Engineer: Which surface of the target does this minibinder cover?

Analyst: Two neighboring patches on a peptidase S24/S26A/S26B/S26C domain-containing protein from Candidatus Firestonebacteria. One is a helix with both hydrophobic and charged side chains, met by the binder's helices. The other is a set of strands and loops, where the binder's C-terminal tail pairs backbone to backbone. The structures and binding effects discussed here all come from computation, not measurement.

Engineer: The target sequence is: MTGHRPICFMGDFPGVNKKIARDIIADEIINKGSIRIKVFGGSMSPTIRANSKIKIINSKQVKVGSIICYKTRSWFLIHRITGMNNKTGLITVEGDSKDSVVHKINKSDIIGVVEENMYNKIMHVVSKVERSLNIRP

The starting binder, 72 residues long, is: NEEEEEEEERFLYAFLYKIYKKEGGESDAEIKKRAERMKKLIIKAMKENGVSLEEAMRNVEDIFNGRIPIEQ

This is the structural model for those sequences.
Amino acid sequence: MTGHRPICFMGDFPGVNKKIARDIIADEIINKGSIRIKVFGGSMSPTIRANSKIKIINSKQVKVGSIICYKTRSWFLIHRITGMNNKTGLITVEGDSKDSVVHKINKSDIIGVVEENMYNKIMHVVSKVERSLNIRP
Amino acid sequence: NEEEEEEEERFLYAFLYKIYKKEGGESDAEIKKRAERMKKLIIKAMKENGVSLEEAMRNVEDIFNGRIPIEQ
């Protein structure tokens, strides 16, 4: 019995070698200064919609509230900075969705900052209201 | 062999040049510089990971056509 693959999810794209693709994406950000790329998953919902395109800019000037793209062992993740510890250099990130899990990363893992448009900023406010009222999306 | 490798490199460079030119917004000199840099990166990655030229080129197309997403 052959398995079926969901469209546009991490880890199992047909014909994609993630090691090469990761290097290409990282190099585009570093050397062109930005990349426009599609996202999947829901951890930044409602702020960033699944299957929309975002612009990632080559910048490591970040603050609490920045949406960043950072390297993982196998790929990339996009999350919001919710805490920064200047003594340890650890950065706390999490998605905007109610069910998102908190992660800690090193600043050196950051490859870029997501450029937010008006929609993203409005929906970030919506996400904070939803969290405060414990409303599930 | 060396002749085969040189042909692959020339083909890859021409492929990258066409992609970057289609994007627009850069001078020819800028495009040539990007294509040469990316060519070297891809050649190195192919050797380190055992990836064919065809697979590498497919990855490039998929990235620039928006078929490879990032997880949020």

The first round is Met38Arg. In the binder's second helix, Met38 rests against the target's Ile24, Asp27 and Glu28.

Analyst: It ranks lower, and the starting design remains the baseline. No reliable pose emerges, so the new contacts are unknown. Arginine might seem suited to the two acids, but a long, charged side chain may be a poor cover for hydrophobic Ile24.

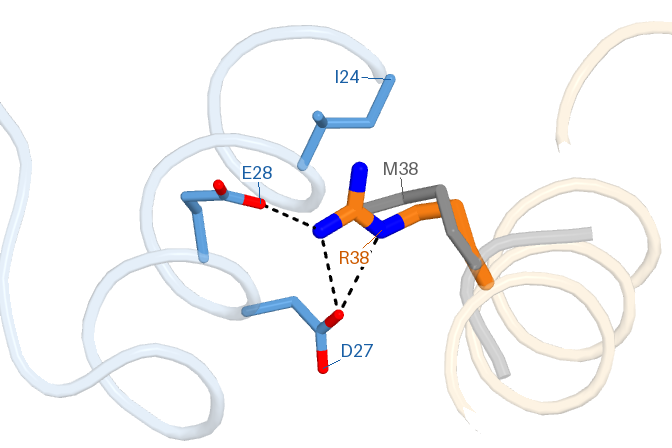
Met38Arg beside the target's Ile24, Asp27 and Glu28, with the old side chain gray, the new one orange and target residues blue. The close-ups each come from a single predicted structure, whose polar contacts are dashed; some don't hold up in repeat predictions, and the text doesn't count them.

Engineer: What about Gln72Tyr, at the tip of the tail? The glutamine pairs its backbone with the target's Phe40, and hydrogen bonds to Ser43 and the backbones of Gly41, Met44 and Ile48.

Analyst: Predicted affinity falls sharply, so Gln72 stays. This variant cannot be placed with confidence either. A rigid aromatic ring probably has trouble fitting the loop that surrounds the slender glutamine.

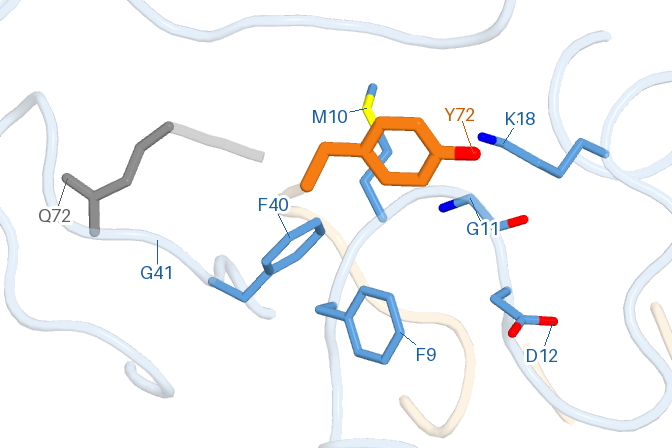
Gln72Tyr overlaid on the baseline pose, near target residues including Phe9, Met10, Phe40 and Gly41.

Engineer: Now Asn59Thr+Gln72Ile. Asn59, in the binder's third helix, only grazes the target's Gly15, Val16, Asn17 and Ala21, while Gln72 has that hydrogen bond network.

Analyst: The pair ranks about level with the baseline and is not kept. Thr59 touches the target's Ala21. Ile72 retains the Phe40 backbone pairing and trades the other hydrogen bonds for packing with Val39, Gly41, Met44 and Ile78. Hydrophobic contact may make up for the lost bonds, though the two substitutions could also offset each other.

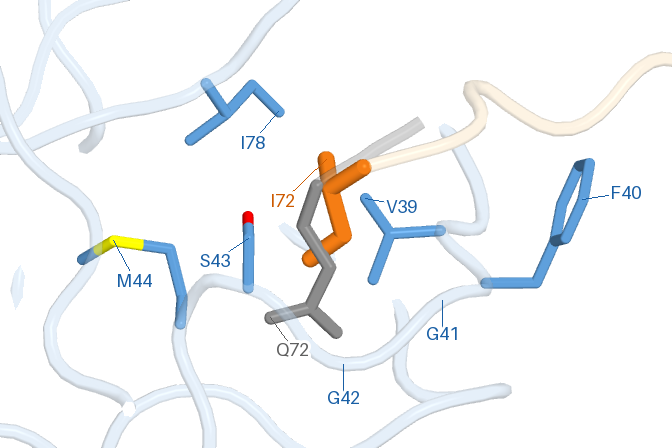
Gln72Ile among the target's Val39, Phe40, Gly41, Met44 and Ile78.

Engineer: Met38Leu returns to the methionine that spans the target's Ile24, Asp27 and Glu28. How does it fare?

Analyst: The modelled interaction gets stronger, and this becomes the baseline. Leu38 contacts only Ile24. The binder's Tyr20 now leans on the target's Glu28, while the binder's Arg34 gives up its salt bridge to Glu28, escapes the like charge of Lys32 and bonds to the Asn31 backbone. A compact hydrophobic side chain plausibly covers Ile24 without crowding the acids.

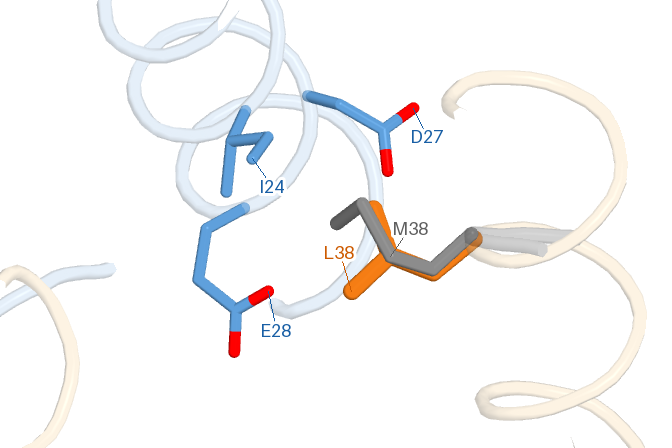
Met38Leu with the target's Ile24, Asp27 and Glu28.

Engineer: Next door is Arg37Tyr. The arginine forms a salt bridge with the target's Asp27 and a hydrogen bond with Asn31.

Analyst: That is a far poorer predicted binder, so Arg37 is retained. The pose is too uncertain to read contacts from. Tyrosine cannot supply a positive charge to Asp27, which is a likely cause.

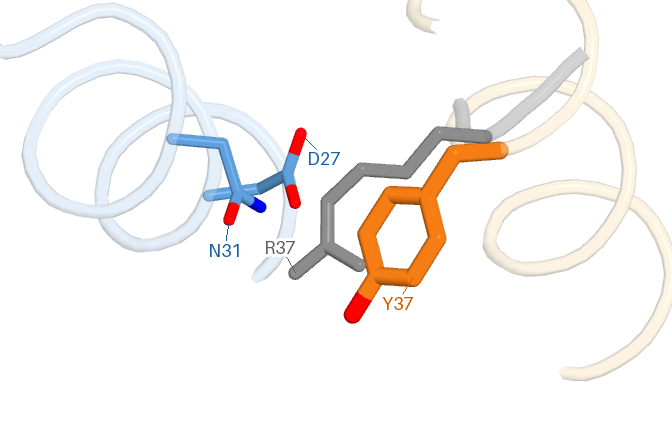
Arg37Tyr next to the target's Asp27 and Asn31.

Engineer: Then comes Asn49Tyr+Glu71Lys. Asn49, at the end of the second helix, touches the target's Lys19. Glu71, in the tail, lies against Phe40 and Leu77 and pairs its backbone with Ile78.

Analyst: Predicted affinity rises, and both substitutions join the baseline. Tyr49 reaches across the target's Lys19, Ile20 and Asp23 and hydrogen bonds to Asp23, while the binder's Val51 loses touch with Ile20. Lys71 keeps the contacts glutamate had. The ring's wider coverage is an appealing explanation, but the charge reversal may matter too, and neither appears alone.

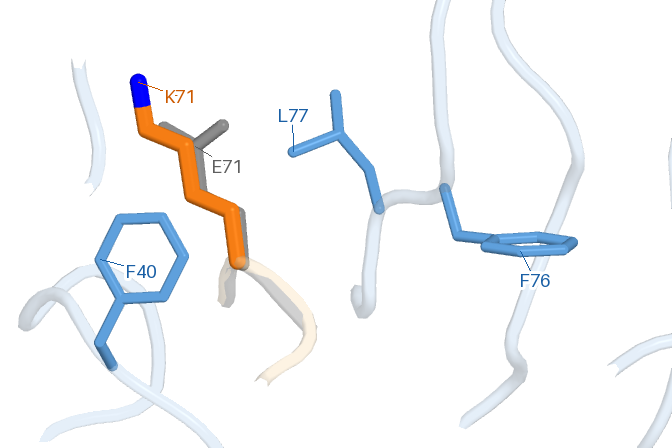
Glu71Lys beside the target's Phe40, Phe76 and Leu77.

Engineer: And Val60Ala, in the third helix? The valine just brushes the target's Ile24.

Analyst: The ranking is essentially unchanged, and Val60 stays. Alanine makes similarly faint contact, which suggests this side chain contributes little to the interface.

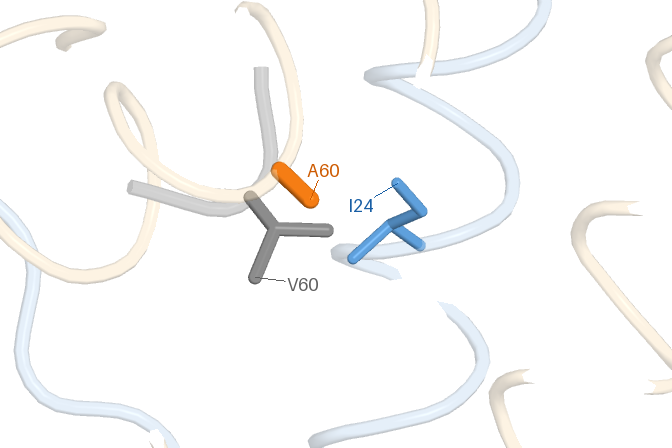
Val60Ala near the target's Ile24.

Engineer: Consider Gln72Lys, again replacing the glutamine bonded into the target's loop around Gly41 and Met44.

Analyst: It is markedly inferior by the score and is dropped. Lys72 merely touches Phe40, with the backbone pairing and loop hydrogen bonds gone, although the binder's Ile68 picks up the target's Phe13. The site seems to accommodate a long, positively charged side chain poorly.

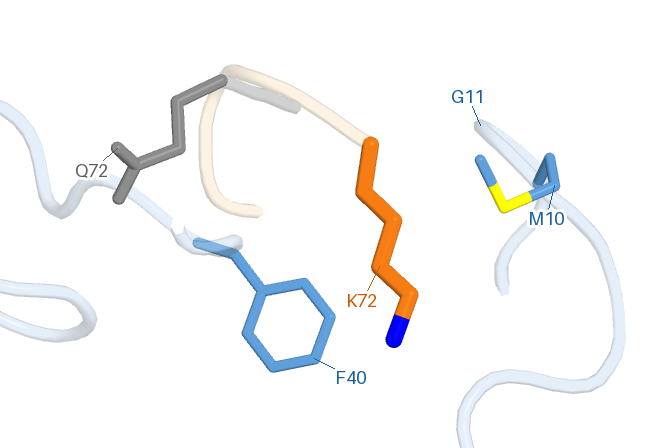
Gln72Lys with the target's Met10, Gly11 and Phe40, the earlier binder overlaid on the new pose.

Engineer: Ile63Val trims a third-helix residue that sits against the target's Ala21, Ile24 and Ile25. What happens?

Analyst: Predicted affinity holds about steady, so the baseline keeps Ile63. Valine reaches the same residues, while the binder's Val60 and Phe64 gain contact with Ile24, and its Val51 with Ile20. Those neighbors may compensate for the missing carbon.

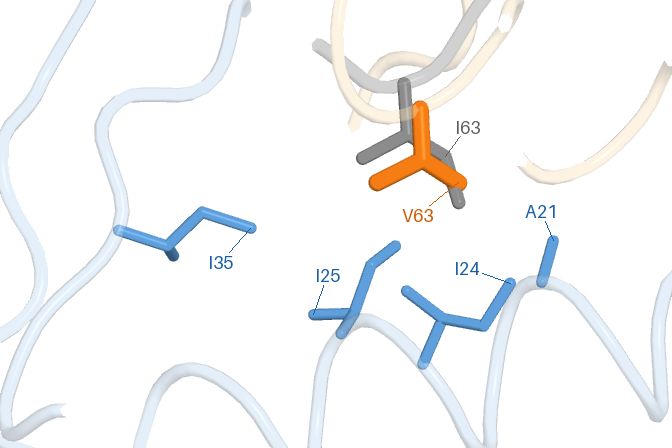
Ile63Val against the target's Ala21, Ile24 and Ile25.

Engineer: In the tail there is Pro69Lys. The proline contacts the target's Lys38, Val39 and Phe40, and its backbone hydrogen bonds to Trp75.

Analyst: This ranks far higher and becomes the baseline. Lys69 preserves those contacts and adds a hydrogen bond to the target's Asn51. Elsewhere, the binder's Arg34 loses its bond to the Asn31 backbone, and its Phe64 leaves Glu28. The new bond may help, and removing proline's ring may let the tail lie more comfortably along the strand.

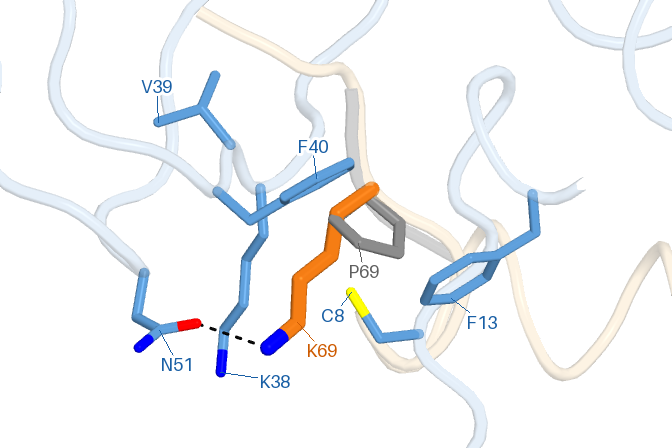
Pro69Lys among the target's Lys38, Val39, Phe40 and Asn51.

Engineer: What does Lys71Arg do? The lysine lies across the target's Phe40 and Leu77, with its backbone paired to Ile78.

Analyst: The modelled interaction is about as strong as before, and Lys71 stays. Arginine repeats those contacts, and the binder's Lys69 additionally touches the target's Cys8. Glutamate, lysine and arginine all make the same contacts here, so these seem to depend on the backbone and the side chain's hydrocarbon stem.

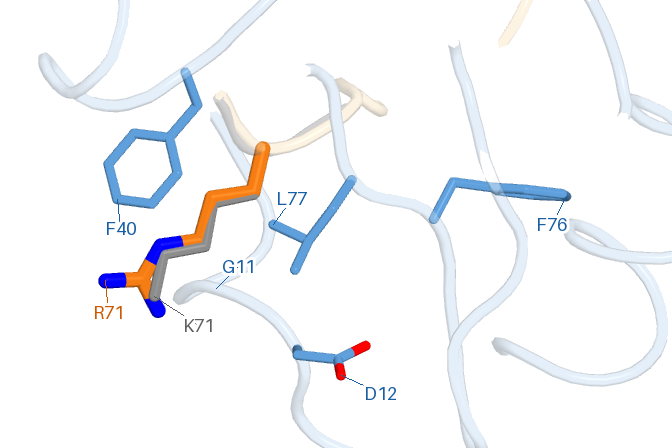
Lys71Arg with the target's Phe40, Phe76 and Leu77.

Engineer: Take Arg58Lys+Gln72Glu. Arg58, in the third helix, has no lasting contact with the target. Gln72 still bonds to the target's Phe40 and the loop after it.

Analyst: Predicted affinity falls steeply, and neither is adopted. Lys58 also stays clear of the target. Glu72 looks well connected, with hydrogen bonds to Phe40, Gly42, Ser43 and Met44, but it loses those to Gly41 and Ile48. Glutamate cannot donate hydrogen bonds as the amide does, and burying its charge could be costly. That is only a suspicion, since the substitutions come together.

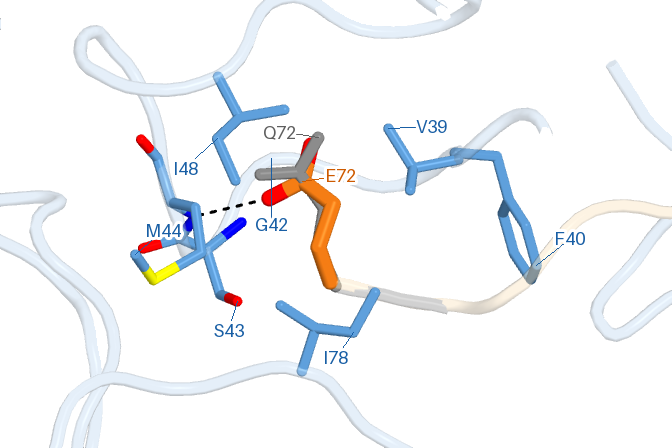
Gln72Glu among the target's Phe40, Gly42, Ser43, Met44 and Ile48.

Engineer: How about Leu38Tyr, where the leucine touches only the target's Ile24?

Analyst: The modelled interaction gets much weaker, so Leu38 remains. Tyrosine contacts Ile24, Asp27 and Glu28 and hydrogen bonds to both acids, yet the extra contacts bring no net benefit. Methionine, arginine and tyrosine all reach farther than leucine and all fare worse, which points to a site suited to something compact and nonpolar.

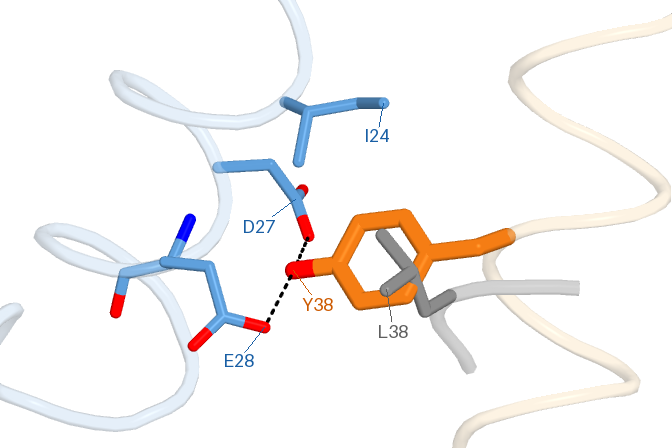
Leu38Tyr against the target's Ile24, Asp27 and Glu28.

Engineer: Ala45Gly removes a second-helix methyl group that rests on the target's Ile20. With what result?

Analyst: It is neither superior nor inferior by the score, and Ala45 stays. Glycine hardly reaches Ile20, and the binder's Asn59 also loses contact there. However, the binder's Val51 gains Ile20 and its Leu41 gains Ile24, so the packing may simply redistribute.

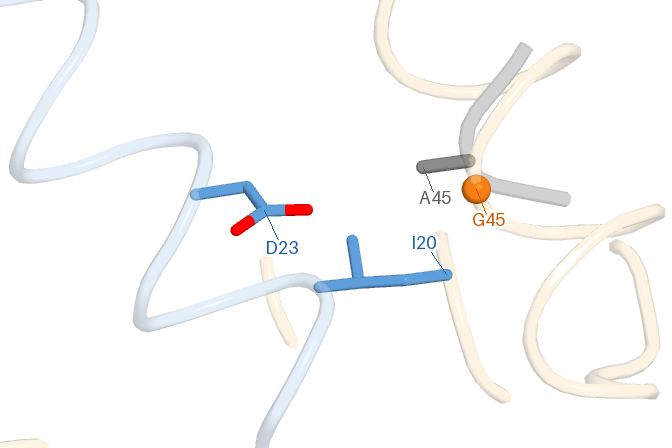
Ala45Gly near the target's Ile20 and Asp23.

Engineer: And Asp62Ile? This third-helix aspartate makes no consistent contact with the target.

Analyst: The variant ranks far lower and is set aside. Ile62 gains contact with the target's Phe13. Meanwhile the binder's Glu23 forms a salt bridge with the target's Lys32 but also comes close to the like charge of Glu28. These contacts don't clearly explain so large a drop.

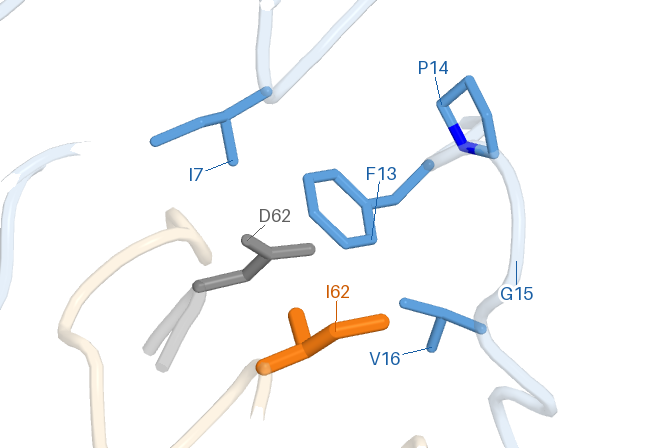
Asp62Ile beside the target's Phe13, Pro14, Gly15 and Val16.

Engineer: Glu54Gln is in the same helix, at another residue with no regular target contact. How does it compare?

Analyst: Predicted affinity is little changed, and the baseline keeps Glu54. Glutamine doesn't engage the target either, so the charge here appears to matter little.

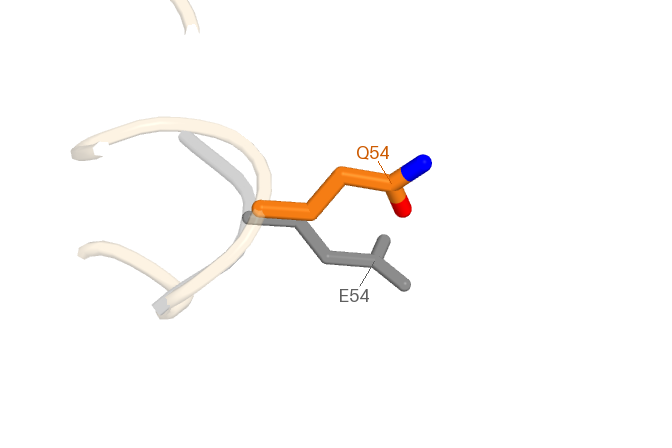
Glu54Gln, with no target residue close enough to be drawn.

Engineer: Which design comes out best overall?

Analyst: The one carrying Met38Leu+Asn49Tyr+Pro69Lys+Glu71Lys. It is a far better predicted binder than the start, and its interface is modelled with confidence.

Its sequence is: NEEEEEEEERFLYAFLYKIYKKEGGESDAEIKKRAERLKKLIIKAMKEYGVSLEEAMRNVEDIFNGRIKIKQ

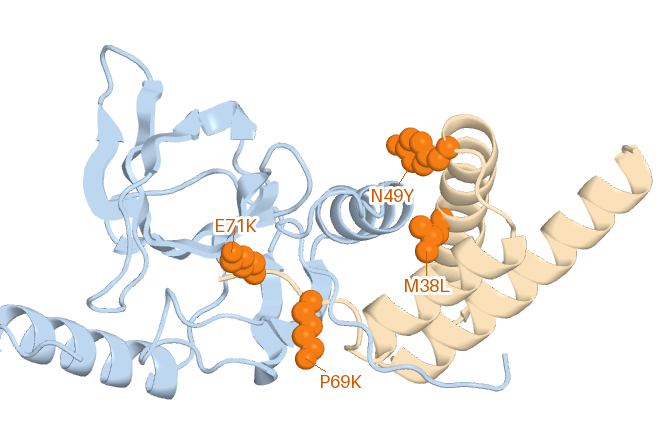
The final complex, with the target pale blue, the binder pale orange and the side chains that differ from the start as orange spheres.

Engineer: So what does this target want from a binder?

Analyst: Along the target's helix, the predictions favor a compact hydrophobic residue over Ile24, as Leu38 provides, and Arg37 paired with Asp27 and Asn31. Isoleucine or valine at binder position 63 covers Ala21, Ile24 and Ile25. Tyr49 spans Lys19, Ile20 and Asp23, though it shares its credit with Lys71.

In the tail, they favor keeping binder residues 70 to 72 paired with the backbone of the target's Lys38, Phe40 and Ile78, with Ile70 against its Ile37, Phe76 and Ile78. Binder position 69 prefers lysine, which reaches Asn51, to proline, and position 71 takes lysine or arginine. Position 72 suits neutral glutamine, with isoleucine a possible alternative seen only in a pair.

The predictions argue against arginine or tyrosine at binder position 38, tyrosine at 37, isoleucine at 62, and tyrosine, lysine or probably glutamate at 72. Extra contacts alone do not ensure a better predicted binder here.